# Antibody Fv variants against a bacterial polyketide cyclase

Target, a bacterial polyketide cyclase: MVQRVDVKVRSDAPPERVYRLAADVSTWPEWSPVLRYEVEREGDANGVGEVRVFHNKGRKVPTREEVVELTPNRRVGYVLLSGLAIRDYRAFIDLAPDGGGTTIRWHSSFEPKVPGTGWFYRRVLRSVIARYAEGLAARAASGN

Starting Fv, with heavy and light chains each numbered sequentially: VH: QITLKESGPTLVKPTQTLTLTCTFSGFNSLYYHMGLSWIRQPPGKALEWLASIESADDKDYNPSLKSRLTVTKDTSKNQVVLTMTNMDPVDTATYYCARKYNRGFGYWGQGTLVTVSS VL: DIQMTQSPSSLSTSVGDRVTITCRASQDISEYLAWYQQKPGKAPKLLIYDASILKSGVASRFSGSGSGTDFTFTISSLQPEDVATYFCQQASNKPLTFGQGTKLEIK

Predicted complex (target, then binder):
Amino acid sequence: MVQRVDVKVRSDAPPERVYRLAADVSTWPEWSPVLRYEVEREGDANGVGEVRVFHNKGRKVPTREEVVELTPNRRVGYVLLSGLAIRDYRAFIDLAPDGGGTTIRWHSSFEPKVPGTGWFYRRVLRSVIARYAEGLAARAASGN
Amino acid sequence: QITLKESGPTLVKPTQTLTLTCTFSGFNSLYYHMGLSWIRQPPGKALEWLASIESADDKDYNPSLKSRLTVTKDTSKNQVVLTMTNMDPVDTATYYCARKYNRGFGYWGQGTLVTVSS
Amino acid sequence: DIQMTQSPSSLSTSVGDRVTITCRASQDISEYLAWYQQKPGKAPKLLIYDASILKSGVASRFSGSGSGTDFTFTISSLQPEDVATYFCQQASNKPLTFGQGTKLEIK
């Protein structure tokens, strides 16, 4: 059964600044639970196809993610390649102007690898994605 | 592959202003938003961090040189520019631009030697 | 400013030997230390970050350890191509600061 996570957070920062942080993997340790990263594969001329390996706080198995869409100031899209017991994970960070700031909508869909575990991964991933979205919003607002 | 290249004058007179440019090659659109740092190495001495400009345009300067340094970014040209005022012979060094890889500098230009002499 | 002190300043040893270089920070920097190799006329090359994490593509004979103020860099079996100057760098506090370097030569 397909599981969905959909988190919205507002930042006082404009969409361009939020996008620059979200699209650049080198900033993720500054605002998210990511401790460190490796770039396994460089993206194409537009940055799509970049494969990142993330080592996260509190987790021993790294996650591998691929950037599948970059729309300047509007969207960062990625898929999970490995690191969790789920399949077909696809996520989007959507940015919309909001009164001089930005509404960040971080949403994803996936299926569990083990039947009956979908509710558990949805609950955990909602909590994790909320931390990521809140971290991004705060970091974008703090550098002025 | 990402490459970085420093360009600017190799000889500067005391009191003049130095302007150095770091240009990206190996082009893709993520590089327009790259954070970059300027680091120098006087002949036979340790590296010294000068300034950084981050992807979100936050700037940091070495406090000992802050009054003399300005870093700017021109995303339309894939360039980061360092300006250093009131040059002195002690500022003779190889100047590098570099990009972070985690908590280290993983990407470096080849460097440019700037000599300050009358 | 955090001072980084390396020891020894130079070292001469034989191919195949184990090489150890130390770096001391003037205050606690956690594990936020990087090691670089620099050959004459070349830019530094990042070998290790976060004290012990080997950068992808770097030979496995290089390693690092330590936390707090005392850090160690090791080459398990020296190769001819490892002749260079080695630097540590703290990434805990700005200004970012570098060690003075250790010049490594072969006997």
């Amino acid at each position: 059964m397909v599981q969905r996570v959909d988190v919205k957070v507002r930042s006082d920062a404009p969409p361009e600044r939020v996008y620059r942080l979200a699209a650049d993997v080198s900033t993720w340790p500054e605002w998210s639970p990511v401790l460190r990263y490796e770039v396994e594969r460089e993206g194409d001329a537009n940055g799509v196809g970049e494969v990142r390996v993330f080592h996260n706080k509190g987790r021993k198995v790294p996650t591998r993610e691929e950037v599948v869409e970059l729309t300047p100031n509007r969207r960062v899209g990625y898929v999970l390649l490995s690191g969790l017991a789920i399949r077909d994970y696809r996520a989007f960070i959507d940015l919309a102007p909001d009164g001089g700031g930005t509404t960040i909508r971080w949403h994803s869909s996936f299926e569990p690898k083990v039947p009956g575990t979908g509710w558990f991964y949805r609950r955990v991933l909602r909590s994790v994605i909320a931390r990521y979205a809140e971290g991004l919003a705060a970091r974008a607002a703090s550098g002025n | 592959q990402i490459t970085l290249k420093e360009s600017g004058p190799t000889l500067v007179k005391p009191t003049q202003t130095l302007t150095l440019t770091c240009t990206f090659s190996g082009f893709n659109s993520l590089y327009y938003h790259m954070g970059l740092s300027w680091i120098r190495q006087p002949p036979g001495k340790a590296l010294e961090w000068l300034a950084s400009i981050e992807s979100a345009d936050d700037k940091d300067y070495n406090p000992s040189l802050k009054s003399r340094l300005t870093v700017t970014k021109d995303t339309s040209k894939n360039q980061v520019v360092l300006t250093m005022t009131n040059m002195d012979p002690v500022d003779t060094a190889t100047y590098y631009c570099a990009r972070k890889y985690n908590r280290g500098f993983g990407y470096w230009g080849q460097g440019t030697l700037v000599t300050v002499s009358s | 400013d955090i001072q980084m002190t390396q020891s020894p300043s130079s070292l001469s040893t034989s191919v195949g030997d184990r090489v150890t270089i130390t770096c001391r920070a003037s205050q606690d920097i956690s594990e936020y230390l990087a090691w670089y190799q620099q050959k004459p006329g070349k830019a530094p090359k990042l070998l290790i970050y976060d004290a012990s994490i080997l950068k992808s593509g770097v030979a496995s004979r290089f390693s690092g350890s330590g936390s707090g103020t005392d850090f160690t860099f090791t080459i398990s079996s020296l190769q001819p191509e490892d002749v260079a100057t080695y630097f540590c760098q703290q990434a805990s506090n700005k200004p970012l600061t570098f060690g003075q370097g250790t010049k490594l030569e072969i006997k």

All structures and binding outcomes described here are computed predictions, and none comes from an experiment.

## Heavy Asp58→Thr/Asp60→Tyr

With heavy Asp58→Thr/Asp60→Tyr in CDR-H2, the modelled interface improves, and this variant becomes the baseline. Heavy Asp58 forms salt bridges with target Arg17 and Arg139, whereas threonine offers only a hydrogen bond to Arg17. Target Arg139 pairs with heavy Glu54 instead and is grazed by the new tyrosine, which replaces an aspartate with no stable contact. Neither mutation can be credited separately.

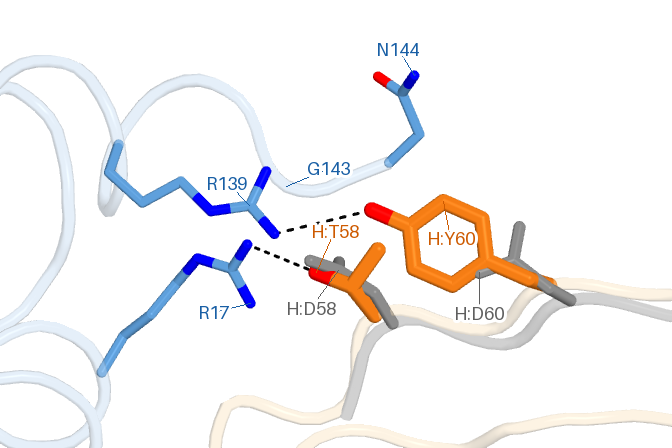
Heavy Asp58→Thr/Asp60→Tyr, with old side chains in gray, new ones in orange, and target Arg17, Arg139, Gly143 and Asn144 in blue. The close-ups each come from a single predicted structure, whose polar contacts are dashed; a bond that most other predictions lack is treated as absent in the text.

## Heavy Tyr32→Pro

Heavy Tyr32→Pro in CDR-H1 increases predicted affinity and is carried forward. The tyrosine has no lasting contact, and proline only brushes target Arg20 and Asp24. Such light contact hardly explains the gain, which may instead reflect proline restricting the loop's shape.

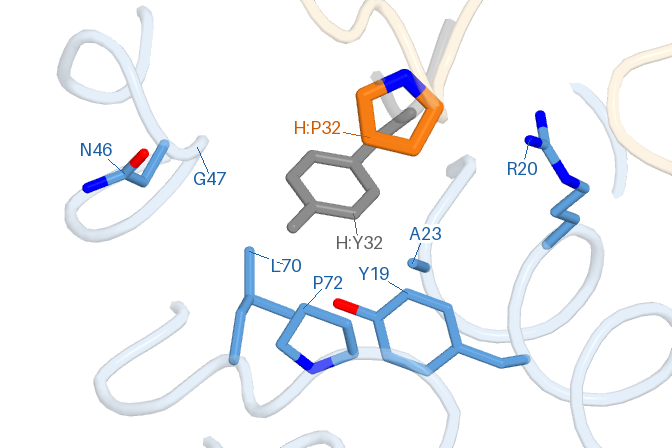
Heavy Tyr32→Pro with nearby target residues, including Arg20, Ala23 and Leu70.

## Heavy Asn102→Gln

Heavy Asn102→Gln in CDR-H3 sharply decreases predicted affinity, so asparagine stays. It rests against target Arg36 and Tyr37 and makes hydrogen bonds with Tyr37 that involve the backbones of both residues. The glutamine variant cannot be placed reliably on the target. Its extra methylene probably disrupts a close fit, even though the amide is preserved.

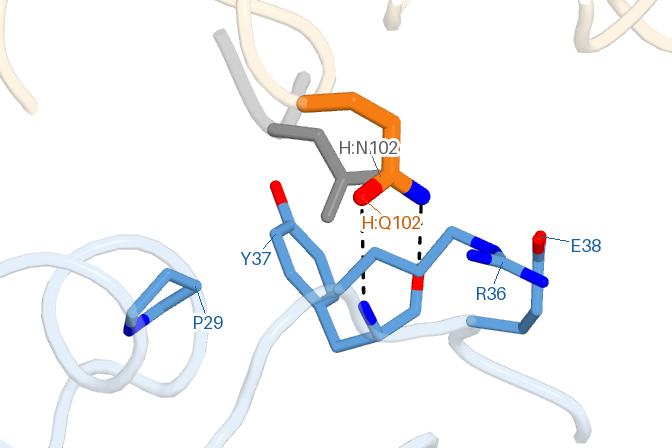
Heavy Asn102→Gln with target Pro29, Arg36, Tyr37 and Glu38.

## Heavy Tyr60→Asn

After heavy Tyr60→Asn, predicted affinity is essentially unchanged, and the baseline keeps tyrosine. The faint contact with target Arg139 disappears. Elsewhere, heavy Ser55 loses its packing against target Asp24, while heavy Ser29 and Leu30 gain contacts with target Asn46 and Ala23, respectively. The aromatic ring appears dispensable.

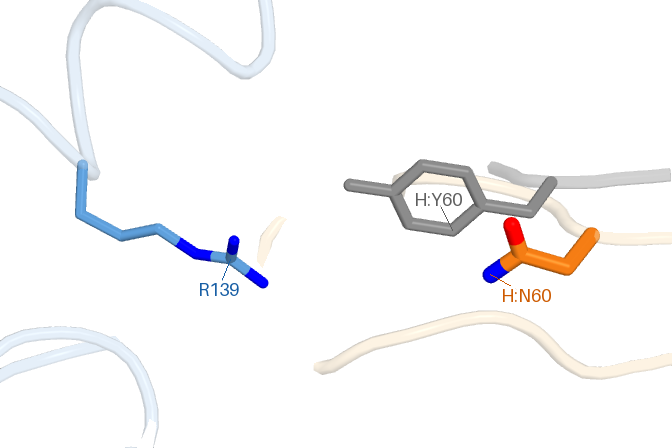
Heavy Tyr60→Asn beside target Arg139.

## Heavy Asn28→Ser

Heavy Asn28→Ser in CDR-H1 improves the modelled interface and enters the baseline. Asparagine simply lies against target Ala45. Serine keeps that contact and adds hydrogen bonds to the Ala45 backbone and to target Asn46, although heavy Arg103 loses its bond to the backbone of target Leu35. The smaller polar residue may let CDR-H1 settle closer to the target loop.

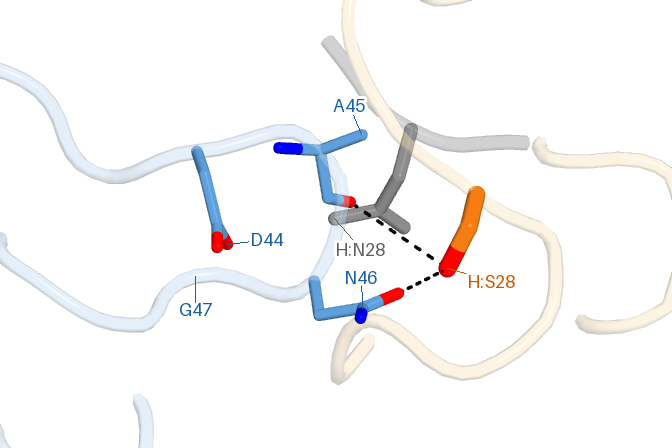
Heavy Asn28→Ser with target Asp44, Ala45, Asn46 and Gly47.

## Heavy Gly26→Met/heavy Thr58→Asp/light Ser92→Asp

When heavy Gly26→Met/heavy Thr58→Asp/light Ser92→Asp are combined, predicted affinity increases, and all three are retained. Heavy Thr58 in this baseline hydrogen-bonds to the backbone of target Gly143. The restored aspartate bridges target Arg17 and Arg139, and also touches target Asn144 and bonds to its backbone.

Heavy position 26 in CDR-H1 only skims target Ala45 before and after, and light position 92 in CDR-L3 stays out of the interface. Charge pairing by heavy Asp58 is the likeliest source of the gain, though this variant does not isolate it.

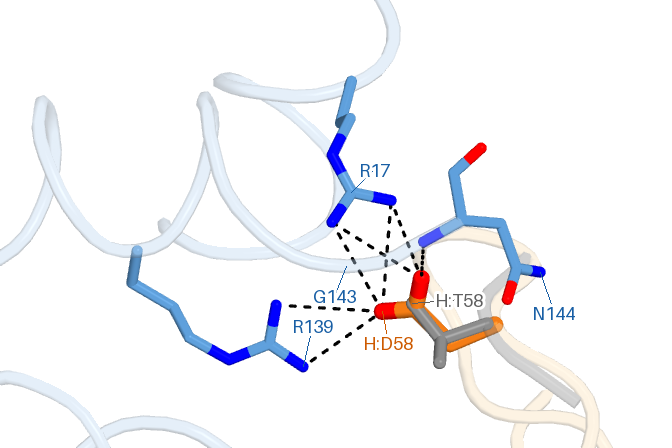
Heavy Thr58→Asp with target Arg17, Arg139, Gly143 and Asn144.

## Heavy Lys59→Leu

Heavy Lys59→Leu in CDR-H2 makes little difference to predicted affinity and is not adopted. Lysine just reaches target Asn144, and leucine has no consistent partner. Other shifts, including relief of a close approach between the positive charges of heavy Lys73 and target Arg20, bring no net benefit.

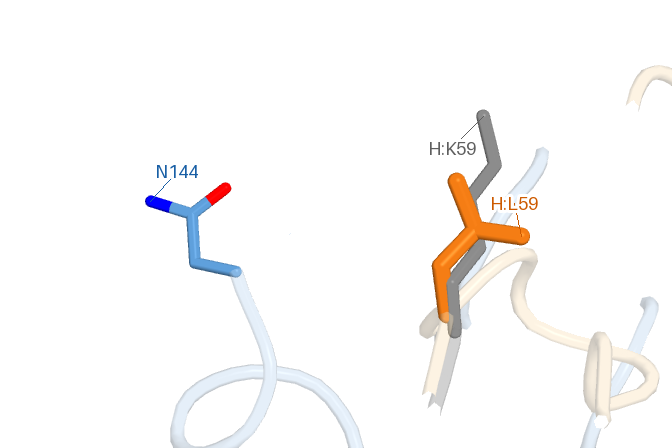
Heavy Lys59→Leu beside target Asn144.

## Light Asp92→Tyr

With light Asp92→Tyr, the modelled interface neither improves nor deteriorates, and aspartate remains. Neither residue engages the target in a sustained way, which suggests that the negative charge here contributes little.

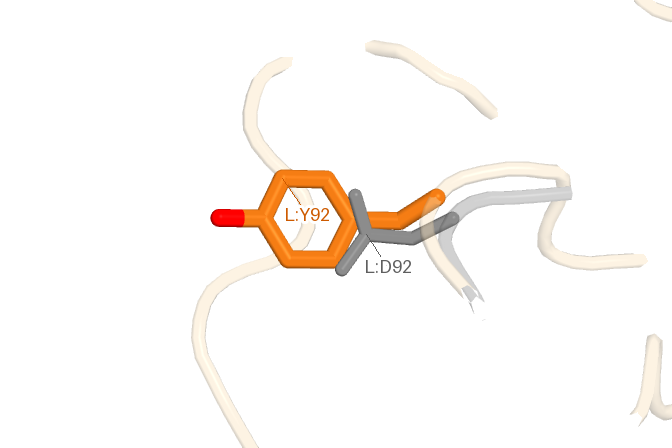
Light Asp92→Tyr, with no target residue near enough to be shown.

## Heavy Asp58→Ala

Heavy Asp58→Ala causes the modelled interface to deteriorate severely, and the baseline stands. Alanine gives up the salt bridges to target Arg17 and Arg139 and the contacts with target Asn144. Heavy Pro32 and His33 also lose their packing against target Leu70 and Asp24, respectively.

Threonine, which can still hydrogen-bond, was tolerated here alongside heavy Tyr60. The position therefore seems to need a polar group, with a carboxylate the natural match for the arginines.

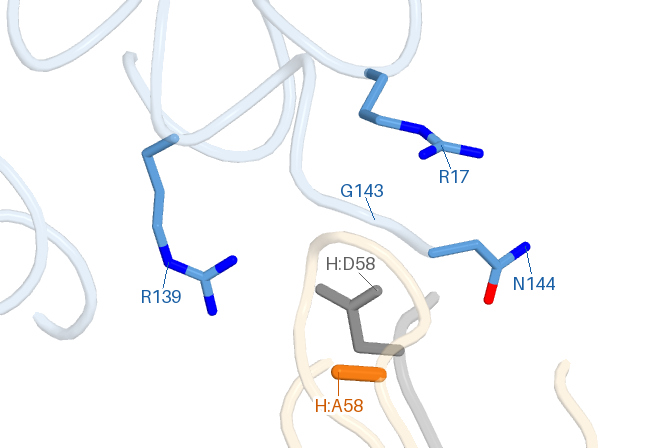
Heavy Asp58→Ala with target Arg17, Arg139, Gly143 and Asn144.

## Heavy Ala56→Leu/Tyr101→Leu

For heavy Ala56→Leu/Tyr101→Leu, predicted affinity decreases, and both mutations are dropped. In CDR-H2, alanine fits against target Arg17 and Leu21 while its backbone hydrogen-bonds to Arg17. Leucine extends the packing to target Arg20 but loses that bond. In CDR-H3, leucine preserves the tyrosine's contact with target Tyr37 but has no hydroxyl to bond to the backbone of target Val39.

The Fv also shifts, and heavy Ser28 loses contacts with target Ala45 and Asn46. Added bulk in CDR-H2, the missing hydroxyl in CDR-H3, or both could be responsible.

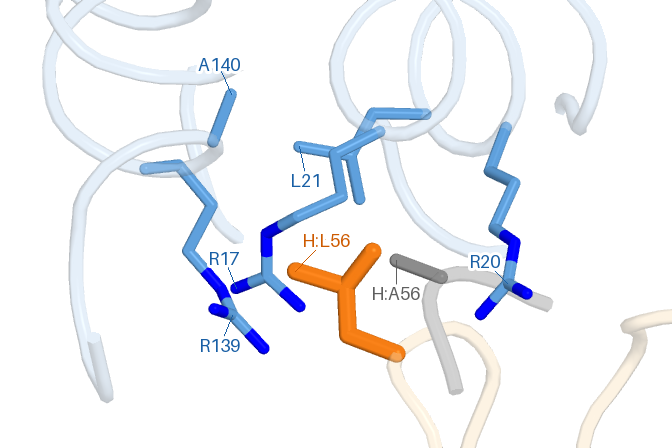
Heavy Ala56→Leu with target Arg17, Arg20, Leu21, Arg139 and Ala140.

## Heavy Tyr31→His

Heavy Tyr31→His in CDR-H1 leaves predicted affinity about level and is set aside. Tyrosine leans on target Gly47, whereas histidine lies along the neighbouring Ala45 and Asn46. Either ring seems to suit this loop, and new hydrogen bonds from heavy His33 to target Glu50 and heavy Tyr107 to target Glu42 yield no overall advantage.

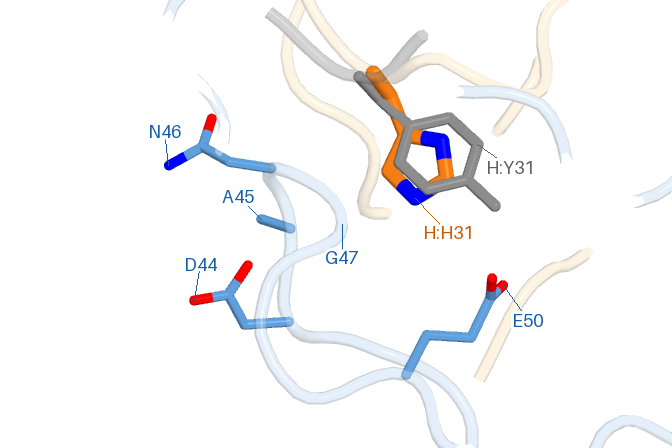
Heavy Tyr31→His with target Asp44, Ala45, Asn46, Gly47 and Glu50.

## Heavy Ser28→Asn/Pro32→Tyr

The double reversion heavy Ser28→Asn/Pro32→Tyr has no clear effect on predicted affinity, so serine and proline stay. Like serine, asparagine now makes a main-chain hydrogen bond with target Ala45 and bonds to target Asn46. Proline's packing against target Ala23 and Leu70 gives way to glancing tyrosine contacts, while heavy Tyr31 moves from target Gly47 to Tyr19, Asn46 and Leu70.

Serine and proline each helped when introduced, so their advantage appears to depend on the surrounding sequence. Rearrangement of CDR-H1 may compensate for their removal here.

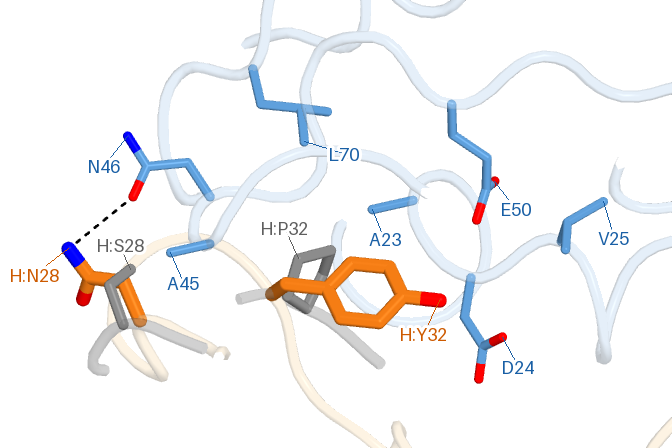
Heavy Ser28→Asn/Pro32→Tyr with target residues including Ala23, Asp24, Ala45, Asn46 and Leu70.

## Heavy Ser29→Leu

Heavy Ser29→Leu in CDR-H1 produces a large decrease in predicted affinity and is rejected. Neither the baseline serine nor the leucine holds a contact with the target, so direct interactions do not explain the loss. The larger hydrophobic side chain might distort the loop.

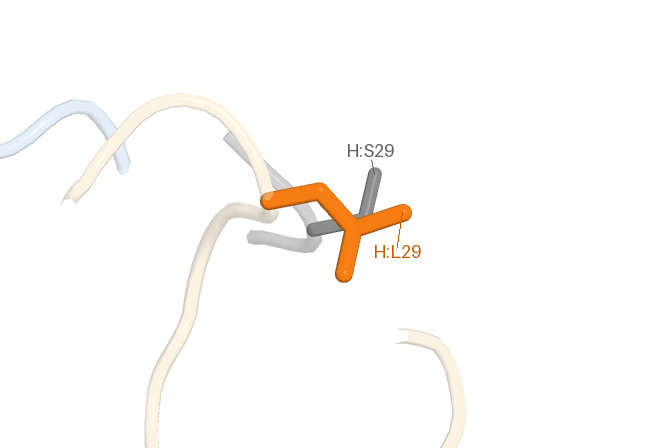
Heavy Ser29→Leu, with no target residue close enough to appear.

## Heavy Leu30→Arg/His33→Leu/Tyr107→Arg

With heavy Leu30→Arg/His33→Leu/Tyr107→Arg, predicted affinity holds roughly steady, and the baseline is kept. In CDR-H1, Arg30 touches target Asn46 more loosely than leucine does, and Leu33 trades histidine's hydrogen bond to target Asp24 for packing against target Arg20 and Ala23. In CDR-H3, Arg107 turns a marginal contact with target Glu42 into a salt bridge. Gains and losses may cancel, but the individual effects are unresolved.

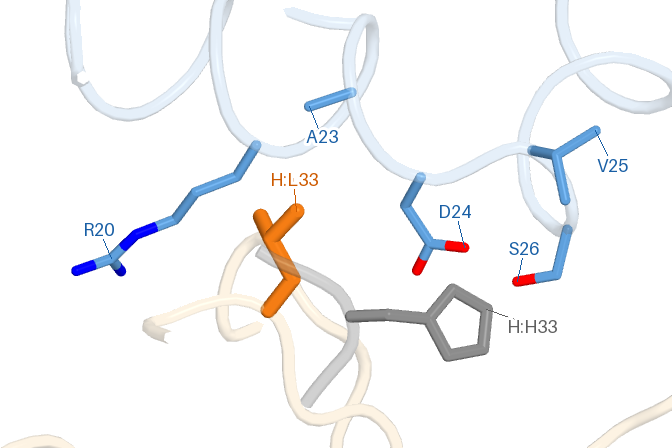
Heavy His33→Leu with target Arg20, Ala23, Asp24, Val25 and Ser26.

## Heavy Arg99→Lys

Heavy Arg99→Lys in CDR-H3 gives much the same predicted affinity and is not carried forward. Arginine has no stable target partner in this baseline, whereas lysine forms a salt bridge with target Asp24. Heavy Lys100 meanwhile loses contact with target Ser26, possibly offsetting the new pairing.

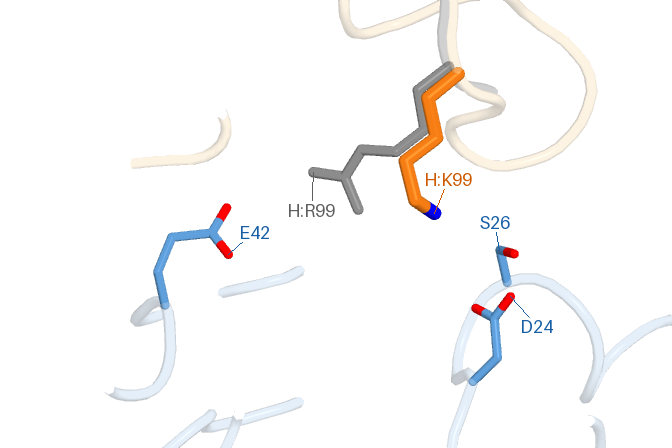
Heavy Arg99→Lys with target Asp24, Ser26 and Glu42.

## Heavy Gly26→Met/Asn28→Ser/Tyr32→Pro/Asp60→Tyr with light Ser92→Asp

The best design overall carries heavy Gly26→Met/Asn28→Ser/Tyr32→Pro/Asp60→Tyr and light Ser92→Asp. Its interface is modelled with confidence, and its predicted affinity is far above that of the starting Fv.

Final sequence: VH: QITLKESGPTLVKPTQTLTLTCTFSMFSSLYPHMGLSWIRQPPGKALEWLASIESADDKYYNPSLKSRLTVTKDTSKNQVVLTMTNMDPVDTATYYCARKYNRGFGYWGQGTLVTVSS VL: DIQMTQSPSSLSTSVGDRVTITCRASQDISEYLAWYQQKPGKAPKLLIYDASILKSGVASRFSGSGSGTDFTFTISSLQPEDVATYFCQQADNKPLTFGQGTKLEIK

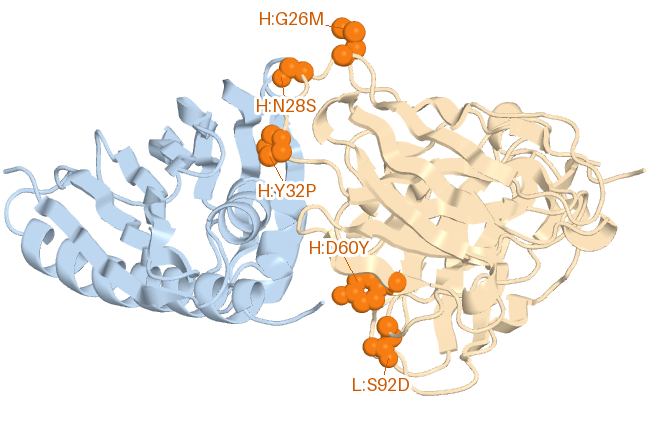
The final complex, with the target in pale blue, the Fv in pale orange and side chains that differ from the start as orange spheres.

## What the predictions favor

The predictions favor an interface carried mainly by the heavy chain. The clearest preferences are for aspartate at heavy 58, facing target Arg17 and Arg139, and the short amide of heavy Asn102 against the target strand at Arg36 and Tyr37. Small heavy Ala56 and hydroxyl-bearing heavy Tyr101 are preferred to leucines, at least as a pair. Heavy Lys100 pairs with target Glu30, and light Tyr49 and Ile53 rest against target Arg36, although no variant tests these residues.

In CDR-H1, heavy Ser28 suits target Ala45 and Asn46, and heavy Pro32 suits target Ala23 and Leu70, though asparagine and tyrosine together do about as well in the final background. The changes to avoid are alanine at heavy 58, glutamine at heavy 102 and leucine at heavy 29. Variants that add salt bridges to target Asp24 or Glu42 show no net gain in predicted affinity.